Engineer: The target is the bacterial nitrogen regulatory protein P-II, and the binder is a nanobody.

Target sequence: MKLTTVRLVTIIAEPVLKDRLIHEIHALGAHGYTISEVHGEGTRGIHASQWQGGNIKIETLVSPEVADHILEAMADHYFPNYAVIAYVTDVQVMRGEKFA

Starting nanobody: EVQLVESGGGLVQAGGSLRLSCAASGFDIEDYIMTWYRQAPGKEREWVAAIFSSGSIYYADSVKGRFTISRDNSKNTVYLQMNSLKPEDTAVYYCNVLIYDDDDEPDDYWGQGTQVTVSS

What is the site like?

Analyst: It is a mostly helical patch, drawn from the target's Asp19 to His31 and Glu65 to His77, where histidines and acidic residues surround a few hydrophobic ones. Numbering runs sequentially along each chain, without an antibody scheme. All structures and outcomes here come from a prediction model, so real binding may differ.

Engineer: What happens with arginine in place of Tyr58, in the nanobody's CDR2?

Analyst: It comes out behind the starting design in the prediction. Neither design settles into a reliable position on the target, so contacts cannot explain the difference.

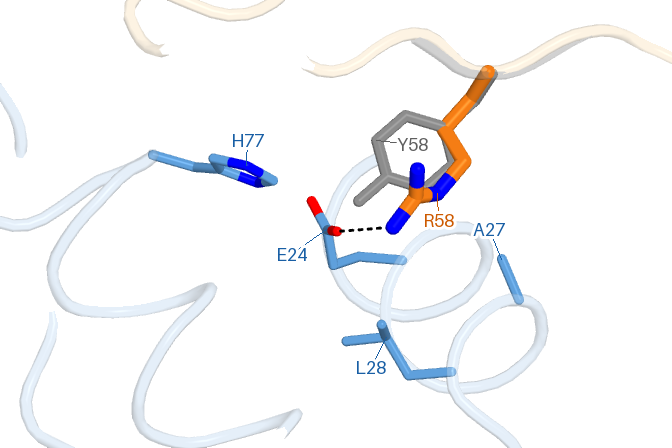
Arginine in place of Tyr58 near target Glu24, Ala27, Leu28 and His77, with the old binder overlaid on the new pose (old side chain gray, new one orange, target residues blue). Here and below, any dashes link polar atoms that lie close in one sampled model; only those that persist from model to model count as bonds in the text.

Engineer: And isoleucine in place of Thr35, in CDR1?

Analyst: That design is expected to be a weaker binder than the start. It trades a hydroxyl for hydrocarbon, and its placement remains uncertain.

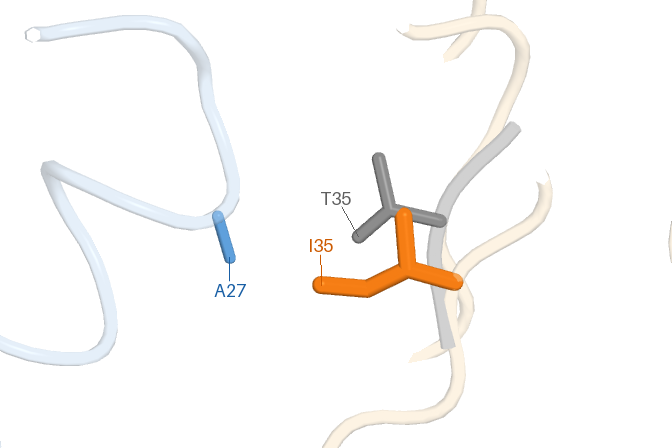
Isoleucine in place of Thr35, with target Ala27.

Engineer: What about asparagine in place of Phe52, in CDR2?

Analyst: The substitution is predicted to destabilize the complex. A small polar amide replaces an aromatic ring, but there is no dependable interface to interpret.

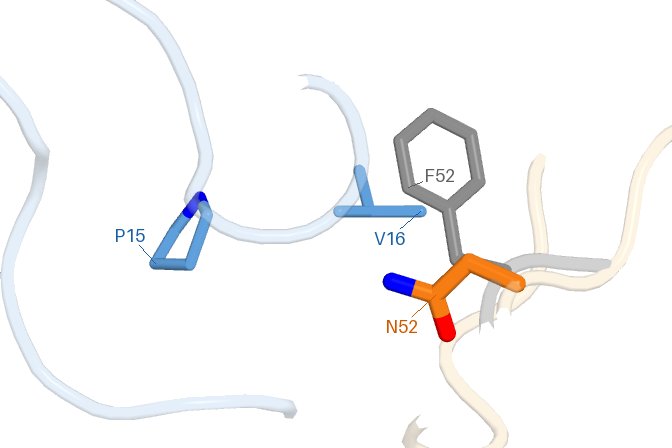
Asparagine in place of Phe52 near target Pro15 and Val16, with the old binder overlaid on the new pose.

Engineer: How does phenylalanine in place of Thr35 fare?

Analyst: It also trails the start in the prediction. Neither larger hydrophobic side chain at this position gives the nanobody a definite docking site.

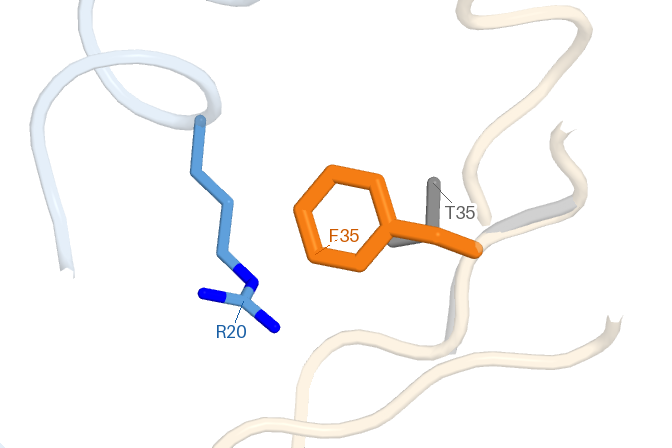
Phenylalanine in place of Thr35 near target Arg20, with the old binder overlaid on the new pose.

Engineer: And alanine in place of Phe52?

Analyst: A weaker binder is expected. The side chain shrinks to a methyl group, and the binding mode stays unresolved.

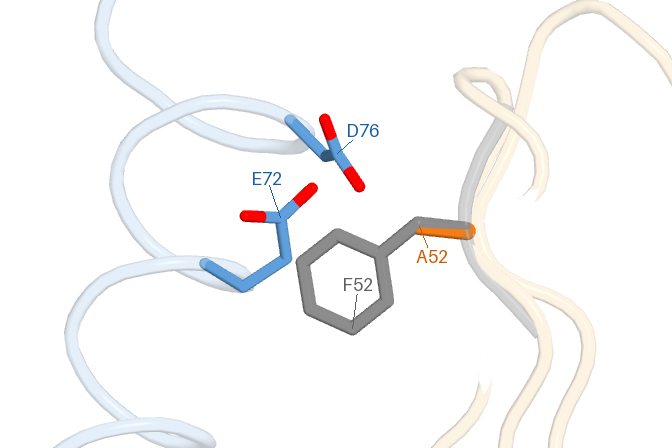
Alanine in place of Phe52 near target Glu72 and Asp76, with the old binder overlaid on the new pose.

Engineer: What does methionine in place of Ile33 do, in CDR1?

Analyst: It is predicted to destabilize the complex. Methionine is longer and more flexible, but the model is too unsure of the arrangement to say whether that matters.

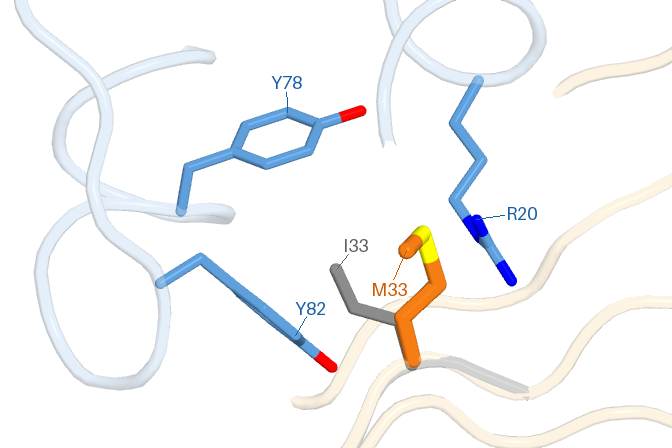
Methionine in place of Ile33 near target Arg20, Tyr78 and Tyr82, with the old binder overlaid on the new pose.

Engineer: And leucine in place of Ile33?

Analyst: This design comes out behind in the prediction, although only the branch point moves. Again no trustworthy contacts explain it, and the start remains the best design so far.

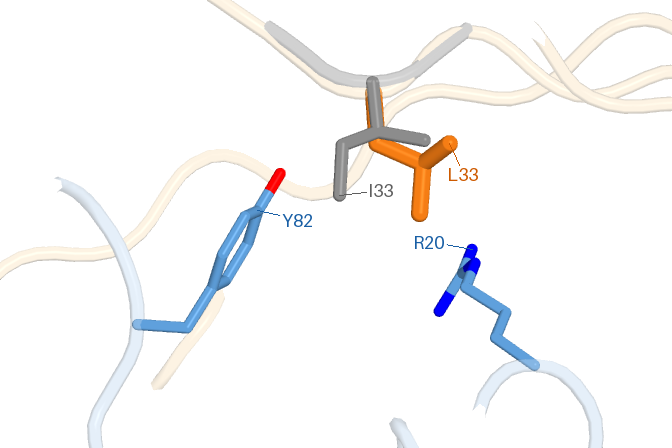
Leucine in place of Ile33 near target Arg20 and Tyr82, with the old binder overlaid on the new pose.

Engineer: What about proline in place of Leu98, in CDR3?

Analyst: It is expected to be a stronger binder and becomes the best design so far. The nanobody now takes up a defined position, with Pro98 resting against the target's His23 and His26 and its backbone hydrogen bonding to His23. Proline restricts backbone rotation, so it may hold the base of CDR3 in a shape that fits this helix.

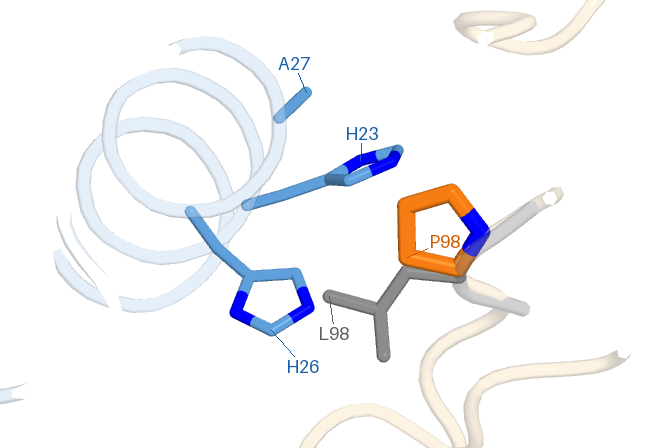
Proline in place of Leu98, with target His23, His26 and Ala27.

Engineer: With Pro98 carried forward, what does arginine in place of Tyr58 do?

Analyst: It is predicted to destabilize the complex greatly. Tyr58 lies against the target's Leu28, His69 and Ala73 and hydrogen bonds to Asp76. With arginine, the whole placement becomes uncertain. A positive charge might seem suited to Asp76, but a flexible chain probably cannot replace the ring's packing.

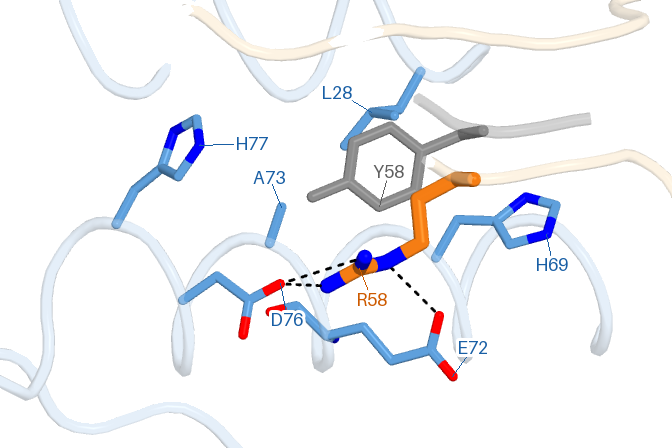
Arginine in place of Tyr58, with target Leu28, His69, Glu72, Ala73, Asp76 and His77.

Engineer: And leucine in place of Phe52?

Analyst: That comes out far behind the Pro98 design in the prediction. Phe52 sits against the target's Glu24, Leu28 and His77, whereas the leucine design has no reliable docking position. Hydrophobicity alone seems insufficient here, and the broad, flat ring probably matters.

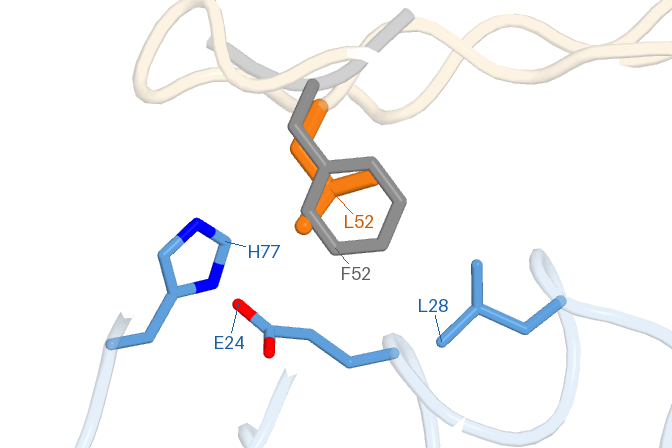
Leucine in place of Phe52, with target Glu24, Leu28 and His77.

Engineer: How about valine in place of Ser56, also in CDR2?

Analyst: It is expected to be a weaker binder. Ser56 hydrogen bonds to the target's His77, while valine only grazes Asp76 and His77. The nanobody's Ser54 loses its bond to His77 too, suggesting that this edge of the site suits small polar side chains.

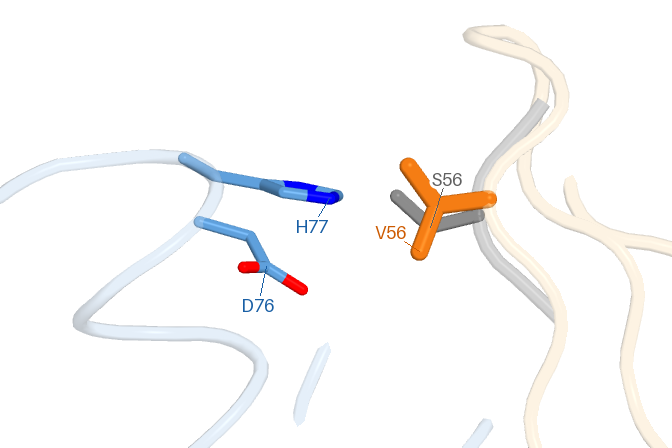
Valine in place of Ser56, with target Asp76 and His77.

Engineer: What follows from isoleucine in place of Tyr58?

Analyst: A much weaker binder is expected, with no settled binding mode. Isoleucine has neither the ring that covers the target's Leu28, His69 and Ala73 nor a hydroxyl for Asp76. Together with the arginine result, this suggests the position needs tyrosine's combination of shape and polarity.

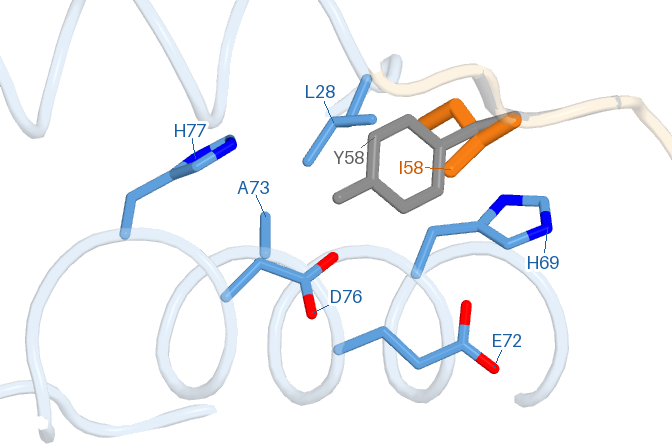
Isoleucine in place of Tyr58, overlaid on the earlier design's pose, with target Leu28, His69, Ala73 and Asp76.

Engineer: And tryptophan in place of Ile33?

Analyst: The prediction puts it far behind. Ile33 nestles against the target's His23, Glu24 and Ala27, and with tryptophan the defined arrangement is lost. The indole may be too bulky. Since methionine and leucine also fall behind on the starting design, isoleucine's particular shape may count as well.

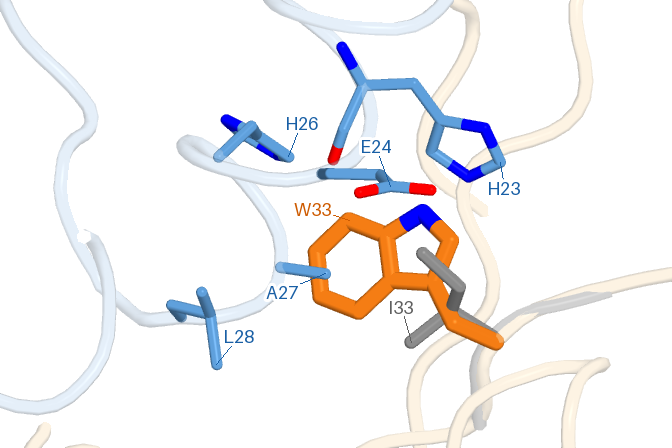
Tryptophan in place of Ile33, overlaid on the earlier design's pose, with target His23, Glu24 and Ala27.

Engineer: What about leucine in place of Pro106, in CDR3?

Analyst: It is predicted to stabilize the complex greatly, making this the best design so far. Pro106 touches only the target's His26, while leucine reaches Ile22 and His23 as well. The nanobody's Tyr100 also gains a hydrogen bond to the backbone of target Asp19. Leucine probably covers more nonpolar surface, and removing this proline may let the loop settle against the helix.

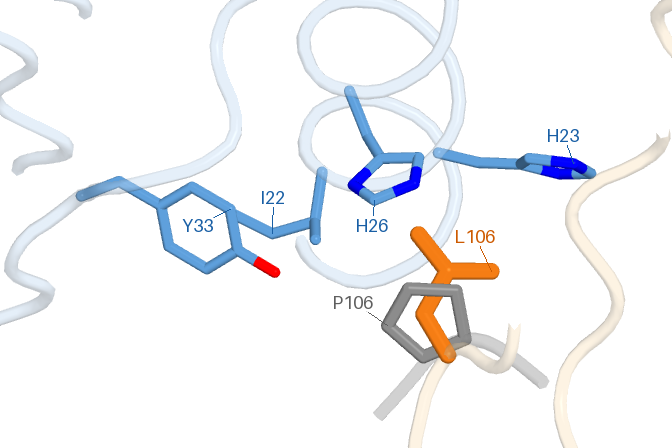
Leucine in place of Pro106, with target Ile22, His23, His26 and Tyr33.

Engineer: Building on Pro98 and Leu106, what does aspartate in place of Leu106 do?

Analyst: It comes out far behind in the prediction. Aspartate keeps no consistent contact with the target. The nanobody's Ile33 also loses touch with target His23, and its framework Tyr37 loses both its packing and its hydrogen bond with His31. A carboxylate is costly to bury and probably suits the surface around Ile22 poorly.

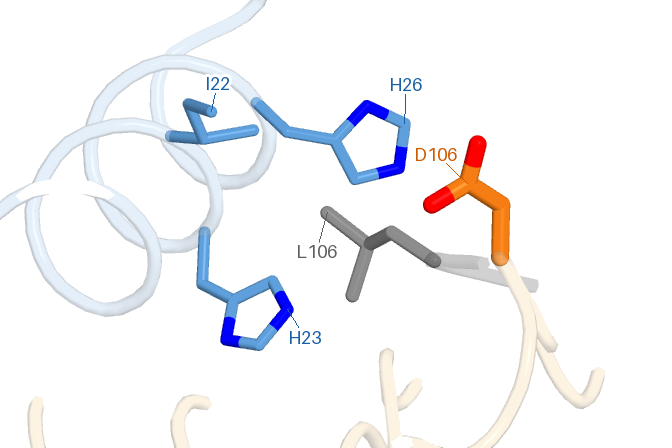
Aspartate in place of Leu106, with target Ile22, His23 and His26.

Engineer: And tryptophan in place of Leu106?

Analyst: That design is expected to be a far weaker binder. Tryptophan still meets the target's Ile22 and His23 but misses His26. The nanobody's Thr35 gains contact with target Ala27, yet Tyr100 loses its bond to the Asp19 backbone and its packing against His23. The large ring seems to shift the loop, so fit appears to matter alongside hydrophobicity.

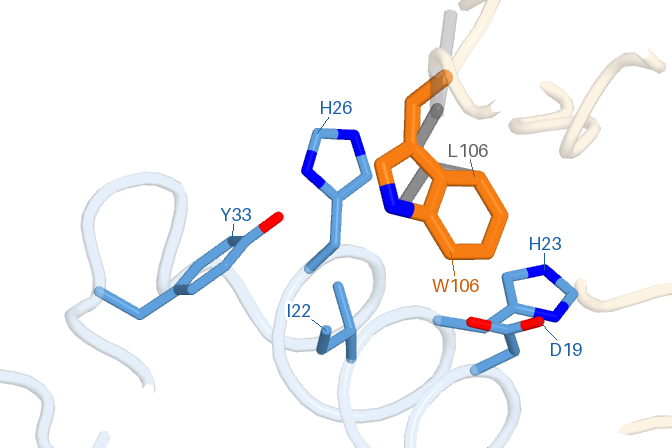
Tryptophan in place of Leu106, with target Asp19, Ile22, His23, His26 and Tyr33.

Engineer: How does aspartate in place of Tyr100 fare, in the same loop?

Analyst: It is predicted to destabilize the complex. Tyr100 lies against the target's Asp19 and His23 and hydrogen bonds to the Asp19 backbone. Aspartate gives up those contacts and brings a negative charge close to Asp19, which probably adds repulsion.

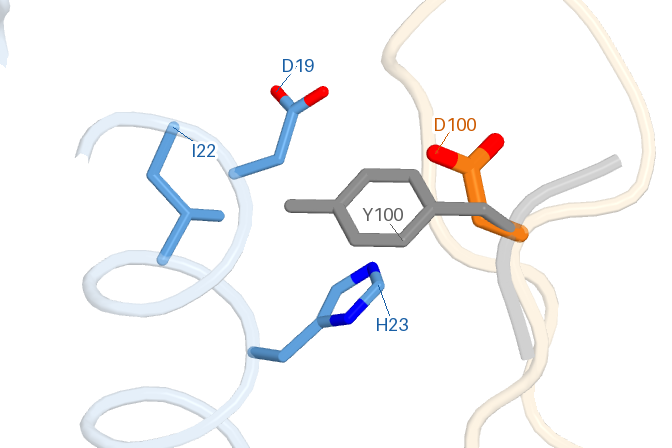
Aspartate in place of Tyr100, with target Asp19, Ile22 and His23.

Engineer: What about lysine in place of Pro98?

Analyst: In the prediction, it falls far behind. Lysine retains the backbone hydrogen bond to target His23, but its packing moves from His23 and His26 to His26 and Ala27. The nanobody's Tyr37 loses its hold on His31, and Tyr100 no longer rests against His23. With leucine also less favorable here, proline's advantage probably lies in its compact, rigid ring.

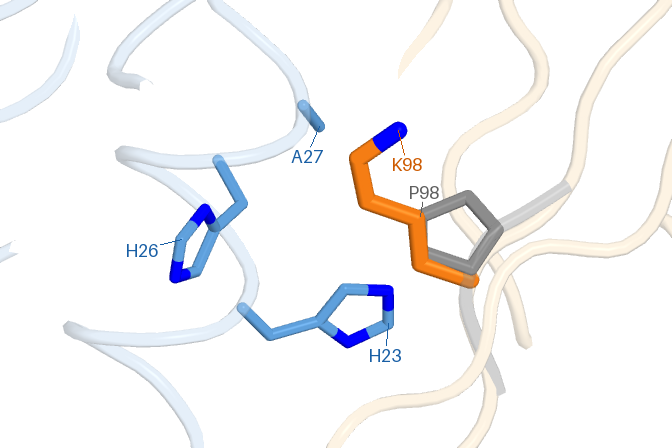
Lysine in place of Pro98, with target His23, His26 and Ala27.

Engineer: And alanine in place of Phe52, with Pro98 and Leu106 present?

Analyst: It is expected to be a much weaker binder. The ring's contacts with the target's Glu24, Leu28 and His77 go, and the nanobody's position becomes uncertain again. The CDR3 substitutions apparently cannot compensate for losing this anchor.

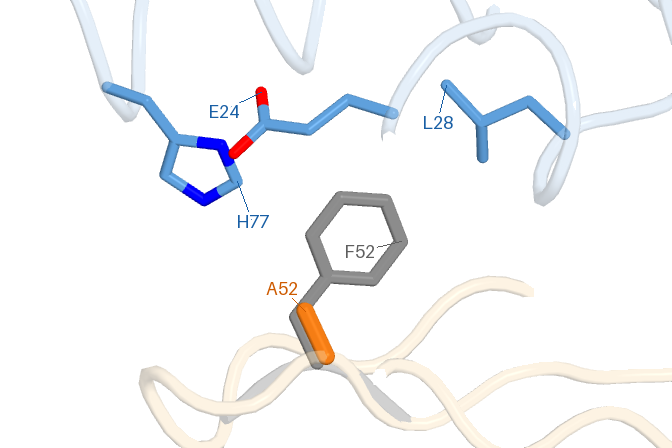
Alanine in place of Phe52, overlaid on the earlier design's pose, with target Glu24, Leu28 and His77.

Engineer: Which design is best overall?

Analyst: The one with proline in place of Leu98 and leucine in place of Pro106. It comes out far ahead of the start in the prediction, though confidence in its interface is only moderate.

Final nanobody: EVQLVESGGGLVQAGGSLRLSCAASGFDIEDYIMTWYRQAPGKEREWVAAIFSSGSIYYADSVKGRFTISRDNSKNTVYLQMNSLKPEDTAVYYCNVPIYDDDDELDDYWGQGTQVTVSS

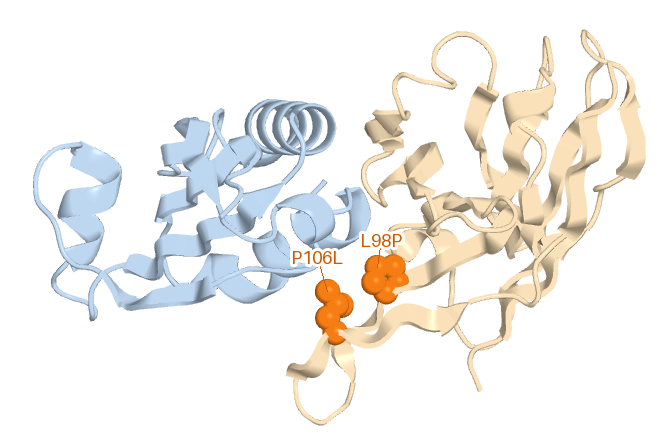
The whole final complex, with the target pale blue, the binder pale orange and the side chains that differ from the start as orange spheres.

Engineer: What does this target want from a binder?

Analyst: The predictions favor close packing along the target's helix from Asp19 to Leu28. In CDR3, that means rigid Pro98 against His23 and His26, medium-sized hydrophobic Leu106 reaching Ile22, and Tyr100 beside Asp19. In CDR1, compact Ile33 sits by Ala27. In CDR2, they favor the aromatic Phe52 and Tyr58 around target Leu28, with Tyr58's hydroxyl available to Asp76 and small polar Ser54 and Ser56 bonding to His77.

The nanobody's Tyr37, Trp47, Tyr59, Asp61 and Asp108 also meet the target, with Asp61 near the similarly charged Glu65, but no design tests them. The predictions argue against losing either CDR2 ring, putting tryptophan at 33 or 106, making 56 hydrophobic, or placing aspartate at 100 or 106 or lysine at 98.